The target is an effector-associated domain-containing protein from Lentzea: MNEPDEQPVPRNEMSGSAYNVVQAGTVHGGIHVYGSTTPSRPTDSGDAFTAVVDALLEVPSVRDEPSRRLLLSRMRREIAEAVPHHERARLHVIELVRTCQNYDGGLDDLLRVLRELEGTSTPVRRSEEAVRALMDDKPEFDCGP

The starting design is a 93-residue minibinder: GIYQNKDARATVRYDKDKGILYVLLESKEYPTLFLAAFAPEDFDFLLFEMPLEDGEGPYRLRVIIVKEGDRLYVSFRNLTKNEYVEYELVKQQ

Here is the predicted structure of the unmutated complex.
């Protein structure tokens, strides 16, 4: 089979060609890439992730950098140390949520700290609902409530 | 459109028939990446994670692209070494 005809580089090679083809199936972009696999259909995981980011950005303790620093200081140390600092709120929150997903109970720890700082305000409740939906959501072959 | 600064460039193209957003991402710190996602043309952000290799061996890279007005904020994070760089790119005409 001759793949170099008019096709782009088919083997996800990073050397020489200076690019890698990455494709994931989420609205507003959230992509999980498994090595050099061929792009696949989108999943709903990106929508749930985006909803969490948007809800968190409505929380006062999340909206400015000093407040986010305080929030991180209250979280499990291993999580707080793994989240890179960003002045841009949306970028920082994306890193926060994605990092929390890498730790068992990480999203629960985030919600605990939000309640400690803000109580049960409307933005916190919306964040809890979004986080619960994300935790129930599964990779592209599972559906959560 | 094209967004750039002195250290990085993102060329964004949208295929409306397929609903696929393509980003050619060039930087001084990382290999040039051709990224694709199912996303609207006016996306808020994109998140990519991928395995890569360099002279020091394999690593995992996270790329976040946040769009705000005519600017893109792009973060490259080497998850293996826990290192990162961030670029603010401005839309060209």
């Amino acid at each position: 089979m001759n793949e170099p005809d008019e096709q782009p580089v088919p083997r996800n090679e990073m050397s020489g060609s200076a690019y890698n083809v990455v494709q994931a199936g989420t609205v507003h972009g959230g992509i999980h890439v498994y090595g050099s696999t061929t792009p696949s259909r989108p999943t709903d995981s990106g929508d749930a992730f985006t909803a969490v980011v948007d809800a968190l950005l409505e929380v006062p303790s999340v909206r400015d950098e000093p407040s986010r620093r305080l929030l991180l200081s209250r979280m499990r140390r291993e999580i707080a140390e793994a989240v890179p600092h960003h002045e841009r709120a949306r970028l920082h929150v994306i890193e926060l949520v994605r990092t929390c997903q890498n730790y068992d109970g990480g999203l629960d720890d985030l919600l605990r700290v939000l309640r400690e700082l803000e109580g049960t305000s409307t933005p916190v409740r919306r964040s809890e609902e979004a986080v619960r939906a994300l935790m129930d959501d599964k990779p592209e072959f599972d559906c959560g409530p | 459109g094209i967004y750039q600064n002195k250290d990085a460039r993102a060329t964004v193209r949208y295929d409306k028939d397929k609903g696929i957003l393509y980003v050619l991402l060039e930087s001084k710190e990382y290999p040039t990446l051709f990224l694709a996602a199912f996303a609207p043309e006016d996306f808020d952000f994109l998140l990519f994670e991928m395995p890569l290799e360099d002279g020091e061996g394999p690593y995992r890279l996270r790329v976040i692209i946040v769009k705000e007005g005519d600017r893109l904020y792009v973060s490259f994070r080497n998850l293996t070494k826990n290192e990162y760089v961030e670029y603010e790119l401005v839309k060209q005409q």

The binder lays a β-sheet across the target's helices. Its Phe45, Leu47, Ile64 and Val66 cover a patch around target Phe49, Leu91 and Ile94, bordered by the charged Arg88, Glu95 and Arg98 and a loop carrying Pro84 and His86. The target's N-terminal stretch runs beside binder strands 4 and 5. All structures and binding outcomes here are computed predictions, not measurements. Each mutant is made from, and compared with, the best design so far, called the parent sequence.

Compare Phe38Ser with the parent sequence: which is predicted to bind more tightly? The parent, which stays. On binder strand 4, Phe38 rests against target Gln23 and shares a backbone hydrogen bond with target Val27. Serine keeps no lasting contact, and the binder shifts. Since serine could make the same backbone bond, the ring probably helps hold the chains together here.

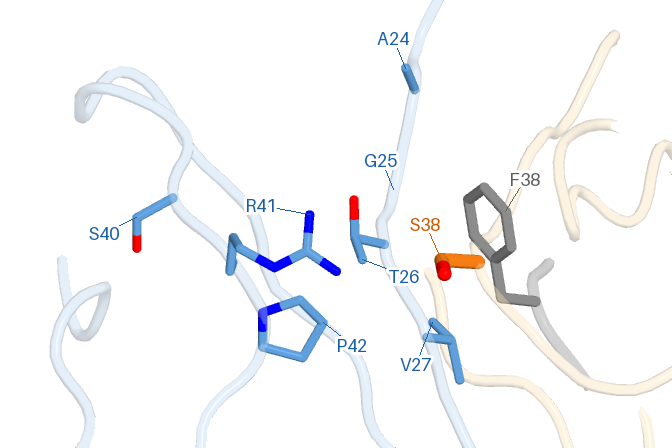
Phe38Ser is shown with the old side chain gray, the new one orange and target residues, including Thr26, Val27 and Arg41, blue. These views use one predicted model apiece and draw its polar contacts as dashes; the discussion ignores those that don't recur across predictions.

How does Leu46Glu affect modelled recognition of the target? Recognition suffers greatly. Binder Leu46, on strand 5, only grazes target His28 and Gly29, yet the mutant has no reliable bound arrangement. Such light contacts do not explain the loss, though a charge amid this hydrophobic stretch may be costly.

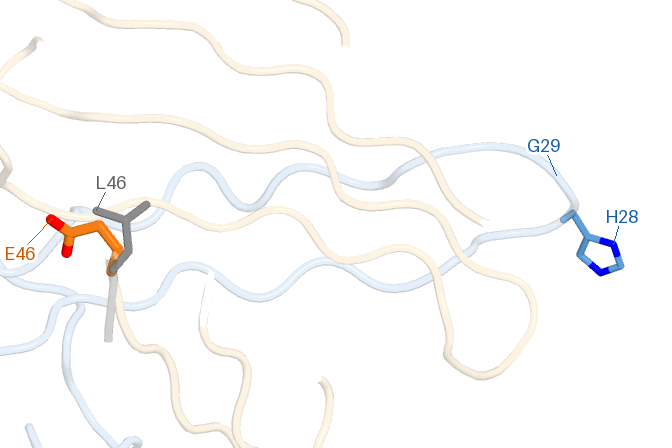
Leu46Glu is shown beside target His28 and Gly29.

Would Phe34Met/Leu46Phe/Glu68Lys tighten or loosen the predicted grip? Loosen it sharply, leaving no convincing complex. In the parent, Phe34 on strand 4 leans on target Tyr19, Leu46 makes little contact, and Glu68 on strand 6 forms a salt bridge with target Arg88. Lysine would turn that attraction into repulsion, a plausible cause that cannot be separated from the other replacements.

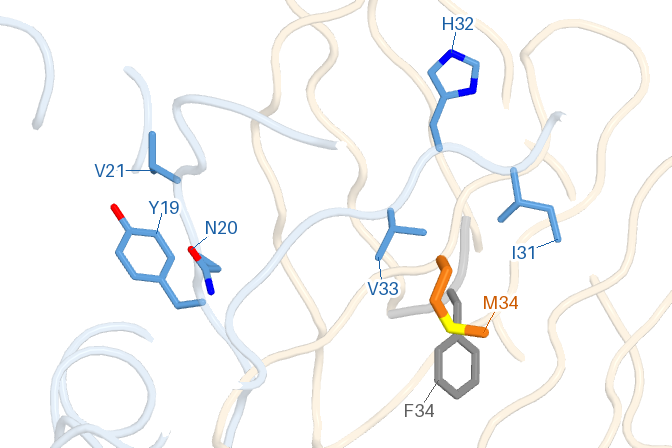
Phe34Met is shown with target Tyr19 to Val21 and Ile31 to Val33.

Would Phe38Tyr/Met50Tyr/Arg77Trp hurt the binder's grip? No, binding is expected to hold steady, and the parent is kept. Binder Tyr38 meets target Ala24 and Pro42 and bonds through its backbone to target Thr26. On strand 5, Tyr50 presses against target Asn20 and Val22, which methionine only brushes. On strand 7, Trp77 gives up arginine's hydrogen bond to the target's Ala82 backbone, its contact with Pro84 and its salt bridge with Glu95. The shifted binder also gains hydrogen bonds from Arg62 to target Thr99 and from Ser75 to target His86, so gains may offset losses.

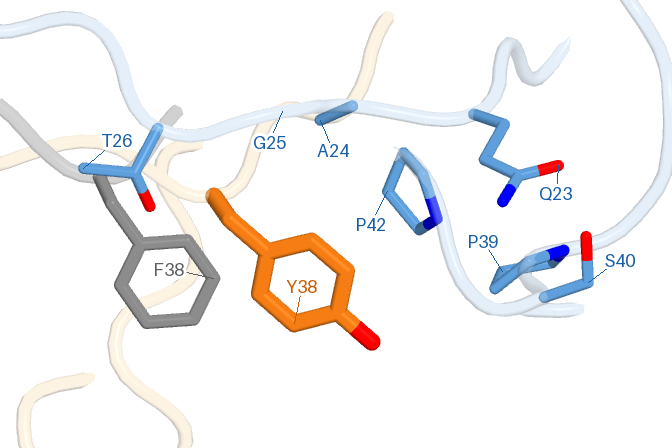
Phe38Tyr is shown among target Gln23 to Thr26, Pro39, Ser40 and Pro42.

Which is predicted to bind more tightly, Phe48Ile/Glu49Gln/Glu68Asp or the parent sequence? The parent, by far, as the mutant cannot be placed with confidence. Binder Phe48 has no stable target contact, but its strand 5 neighbour Glu49 pairs with target Arg98, and binder Glu68 pairs with target Arg88. Glutamine removes a charge and aspartate shortens the reach of another, so both bridges may suffer, although neither effect is isolated.

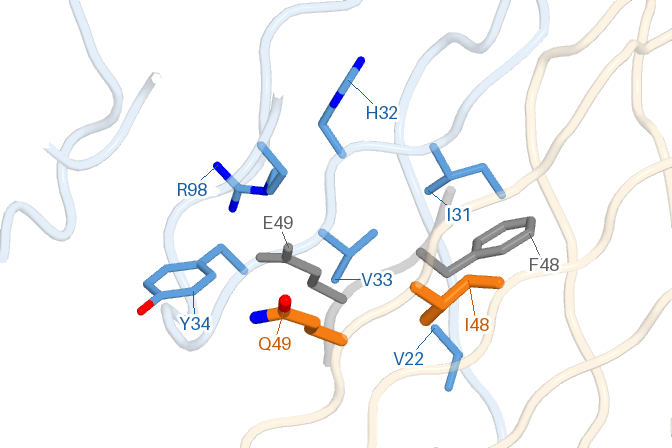
Glu49Gln and Phe48Ile are shown with target Val22, Ile31 to Tyr34 and Arg98.

What does Phe34His do to predicted recognition? It looks essentially the same, and the parent stays. Histidine lies against target Tyr19 as phenylalanine does, so a smaller, more polar ring preserves that contact. The binder shifts, bringing its Phe38 against target Arg41.

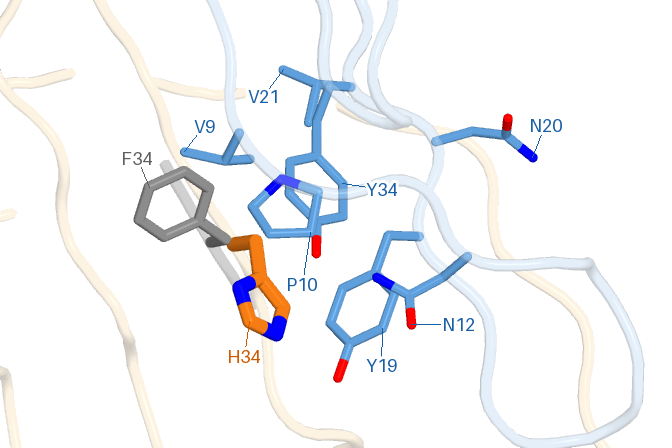
Phe34His is shown with target residues including Tyr19, Asn20 and Val21.

Would Phe34Ser tighten or loosen the modelled grip? Likely neither, so it is not adopted. Serine loses the packing with target Tyr19 and only skims target Val22. As the complex rearranges, binder Ile20 and Ala36 meet target Pro39, and binder Phe38 meets target Ser40. A ring at binder position 34 appears dispensable.

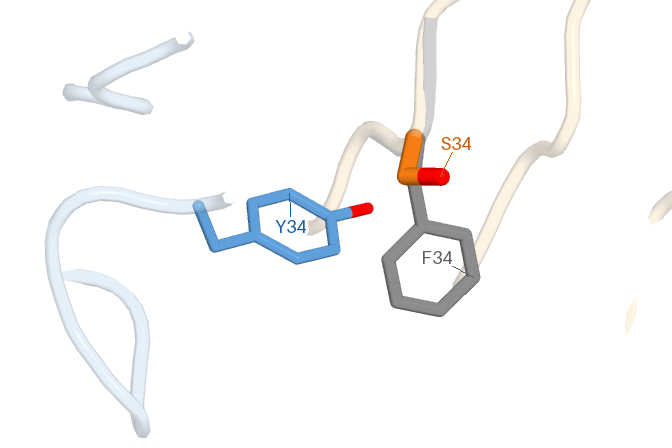
Phe34Ser is shown near target Tyr34, with the old binder laid onto the new pose.

Would Pro51Met hurt the binder's grip? Yes, it is predicted to weaken binding. Neither residue at this strand 5 position holds a target contact, but the binder moves. Its Arg77 loses the bridge to target Glu95, and its Tyr84 loses both packing with target Pro84 and a hydrogen bond to the target's His85 backbone. Proline restricts backbone shape and may thereby help position distant contacts.

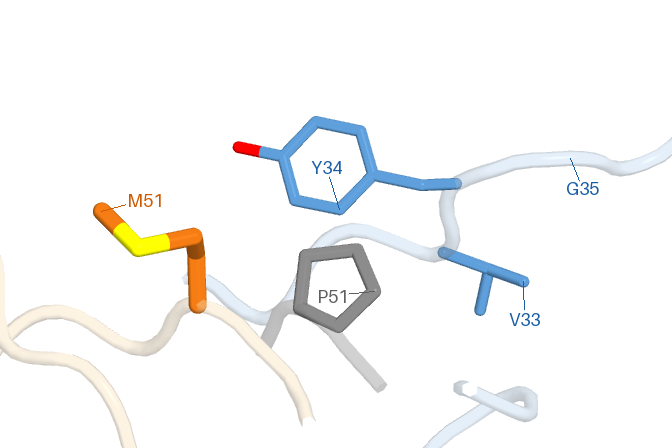
Pro51Met is shown with target Val33, Tyr34 and Gly35.

Compare Phe34Glu/Ala37Tyr/Phe43Asn with the parent sequence: which has the stronger computed binding? The parent, by a wide margin, with no dependable placement for the mutant. In the parent, Phe34 contacts target Tyr19, Ala37 on strand 4 has no regular partner, and loop residue Phe43 just reaches target His28. These sparse contacts do not account for so large a loss or single out a replacement.

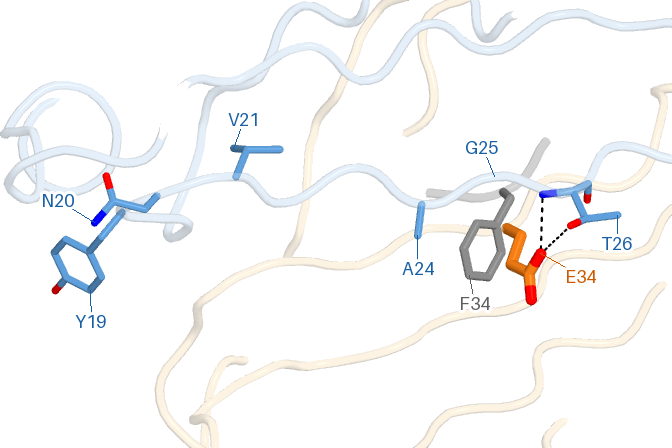
Phe34Glu is shown with target Tyr19 to Val21 and Ala24 to Thr26.

How does Asp44Trp change predicted recognition? Recognition suffers badly, and no well-defined complex emerges. Binder Asp44 sits in the loop just before strand 5, lightly touching target His28 and Arg90. Tryptophan may crowd this corner or disturb a turn that suits aspartate, but the contacts alone do not settle the cause.

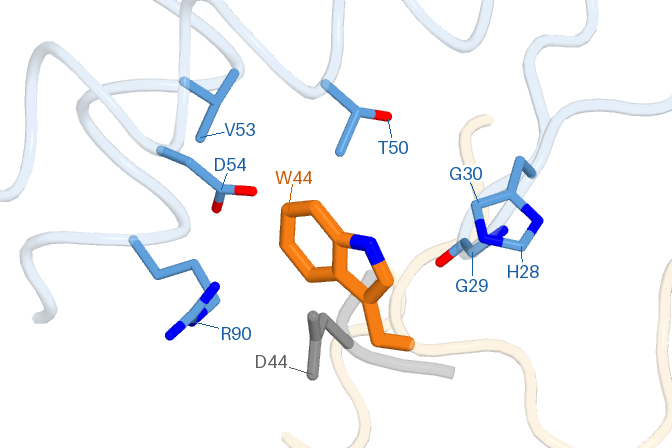
Asp44Trp is shown with target residues including His28, Thr50, Asp54 and Arg90.

Would Phe34His/Phe38Tyr/Glu86Thr tighten or loosen the predicted grip? Tighten it, and all three replacements enter the parent sequence. In the shifted complex, binder His34 has no lasting partner. Binder Tyr38 trades phenylalanine's contacts at target Gln23 and Val27 for packing against target Pro39 and Ser40, with a hydrogen bond to the Pro39 backbone. On strand 8, Glu86 bonds to target His86 and rests on target Leu91, whereas the shorter threonine only grazes them. Tyrosine offers both a ring and a hydroxyl, and threonine suits β-strands, but the gain can be credited only to the combination.

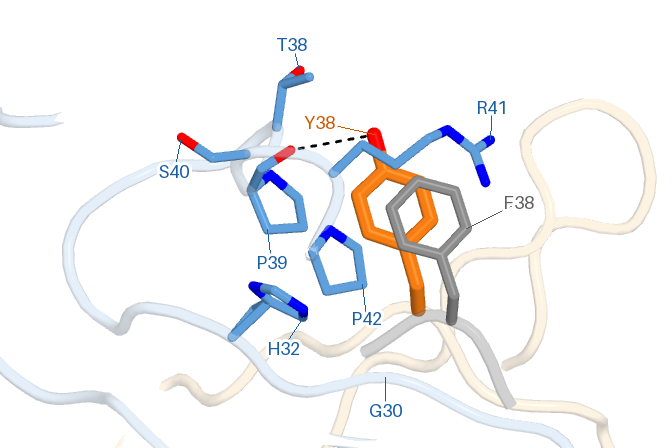
Phe38Tyr is shown with target Gly30, His32 and Thr38 to Pro42.

Would Arg77His hurt the binder's grip? No, it greatly improves predicted binding and joins the parent sequence. Arginine reaches the target's Ala82 backbone, Pro84 and Glu95. With the binder repositioned, histidine gives up the Ala82 bond and the salt bridge, but fits against both Pro84 and Glu95 and hydrogen-bonds to the latter. A compact polar ring seems to suit this spot better than a long, flexible cation, or the bulky tryptophan that makes no lasting contact here.

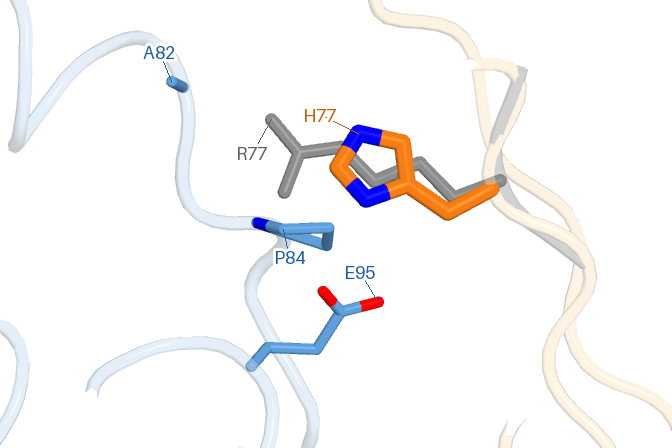
Arg77His is shown with target Ala82, Pro84 and Glu95, with the old binder laid onto the new pose.

Which is expected to bind more tightly, Asp54Asn/Gly55Lys/His77Gln or the parent sequence? The parent, by a long way. Binder loop positions 54 and 55 have no steady target partners before or after. Gln77 keeps contact with target Pro84 and bonds to the target's Ala82 backbone, but loses target Glu95, while the shifted binder's Leu52 picks up target Val33. Losing histidine's fit against Glu95 is a likely cause, although the loop replacements could also alter the backbone.

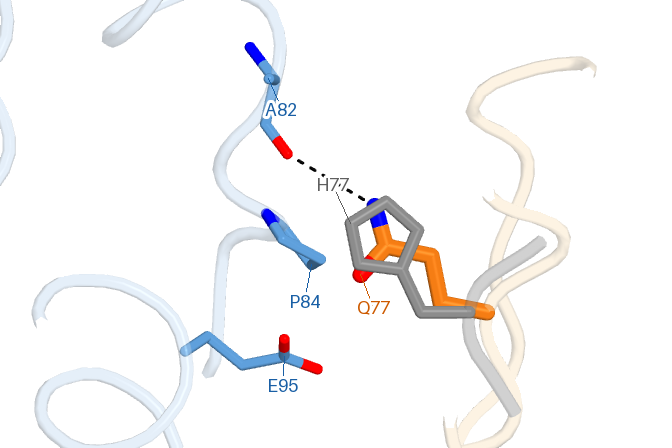
His77Gln is shown with target Ala82, Pro84 and Glu95.

What effect does His34Trp have on modelled recognition? Essentially none, so the parent stays. Binder His34 has no stable contact, and the much larger tryptophan merely brushes target Gln23, Ala24 and Gly25. The binder shifts and its Tyr38 loses contact with target Ser40, with no evident net cost.

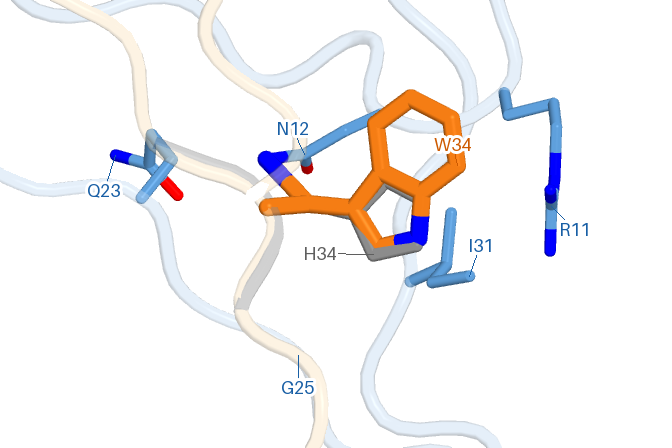
His34Trp is shown with target residues including Gln23 and Gly25, with the old binder laid onto the new pose.

Would His34Phe tighten or loosen the computed grip? Probably neither, and histidine is retained. Unlike histidine, the restored phenylalanine lies against target Val33 and pairs its backbone with target His32 and Tyr34. In the rearranged complex, binder Ile20, Pro31 and Thr32 also meet target Thr37, His32 and Ile31, respectively. Extra contacts with this apparently mobile stretch need not improve predicted binding.

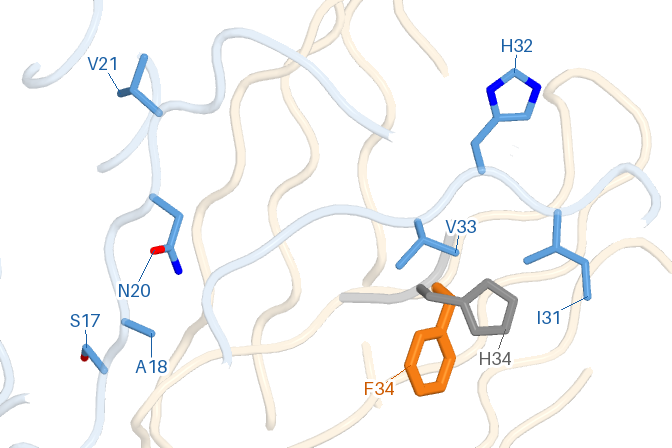
His34Phe is shown with target residues including Ile31, His32 and Val33.

Would Glu49Tyr/His77Asn/Thr86Ser hurt the binder's grip? Yes, predicted binding weakens severely, and the binder's placement becomes uncertain. In the parent, Glu49 bridges to target Arg98, His77 engages target Pro84 and Glu95, and Thr86 now hydrogen-bonds to target His86. The mutant removes a charge, a ring and a strand-favoring branched side chain together, and any of these losses could contribute.

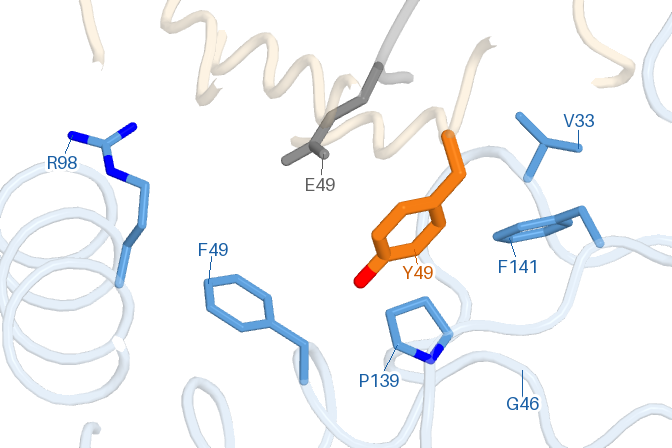
Glu49Tyr is shown with target residues including Val33, Phe49 and Arg98.

Compare His34Gln with the parent sequence: which is predicted to bind more tightly? Neither; they look equivalent, and the parent stays. The binder shifts, but neither side chain keeps a target contact, consistent with the tolerance of other single replacements here.

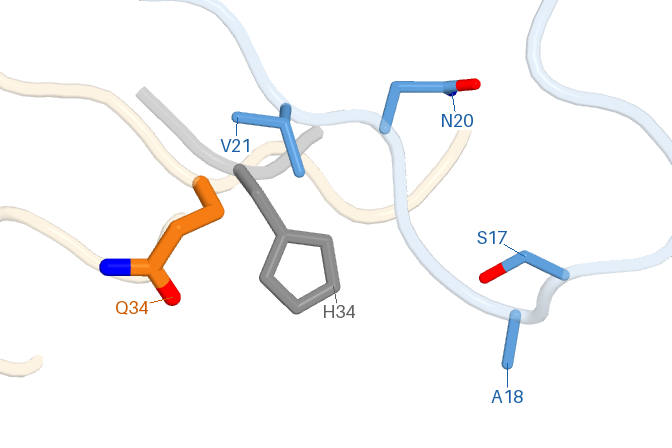
His34Gln is shown with target Ser17, Ala18, Asn20 and Val21.

The best design overall carries Phe34His/Phe38Tyr/Arg77His/Glu86Thr, has a confidently modelled interface and ranks far above the start in predicted binding: GIYQNKDARATVRYDKDKGILYVLLESKEYPTLHLAAYAPEDFDFLLFEMPLEDGEGPYRLRVIIVKEGDRLYVSFHNLTKNEYVTYELVKQQ

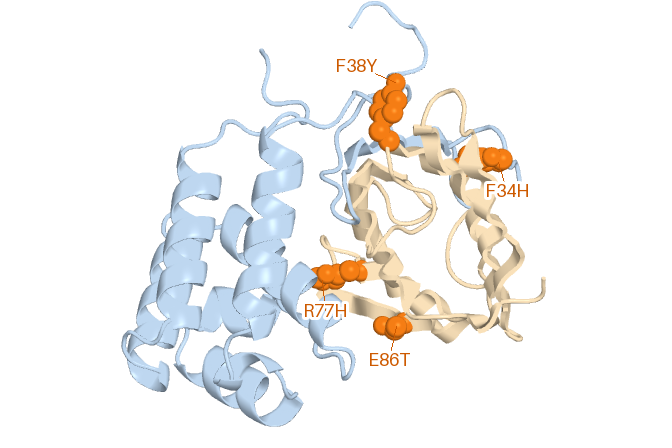
The whole final complex is shown with the target pale blue, the binder pale orange and side chains that differ from the start as orange spheres.

The predictions favor a sheet with a hydrophobic centre and a complementary polar rim. Binder Phe45, Leu47, Ile64 and Val66 cover the patch around target Phe49, Leu91 and Ile94, though their importance is inferred from contacts, since none is varied. Around them, binder Glu49 and Glu68 pair with target Arg98 and Arg88, and binder Arg62 pairs with target Glu95. Binder Tyr84 and Thr86 supply packing and hydrogen bonds along the target's Pro84 to His86 loop.

The clearest preference is for histidine at binder position 77, packing against target Pro84 while bonding to target Glu95. Binder position 38 appears to favor an aromatic ring, with tyrosine lying along target Pro39 to Pro42 in the best design. Binder position 34 accepts every replacement tried alone, so it offers little evident gain.

The predictions argue against serine at binder position 38, tryptophan at 44, glutamate at 46 and methionine at 51, even though the last three sites hardly touch the target. On the less direct evidence of combined replacements, they also favor keeping the binder's glutamates at 49 and 68 and avoiding glutamine or asparagine in place of His77.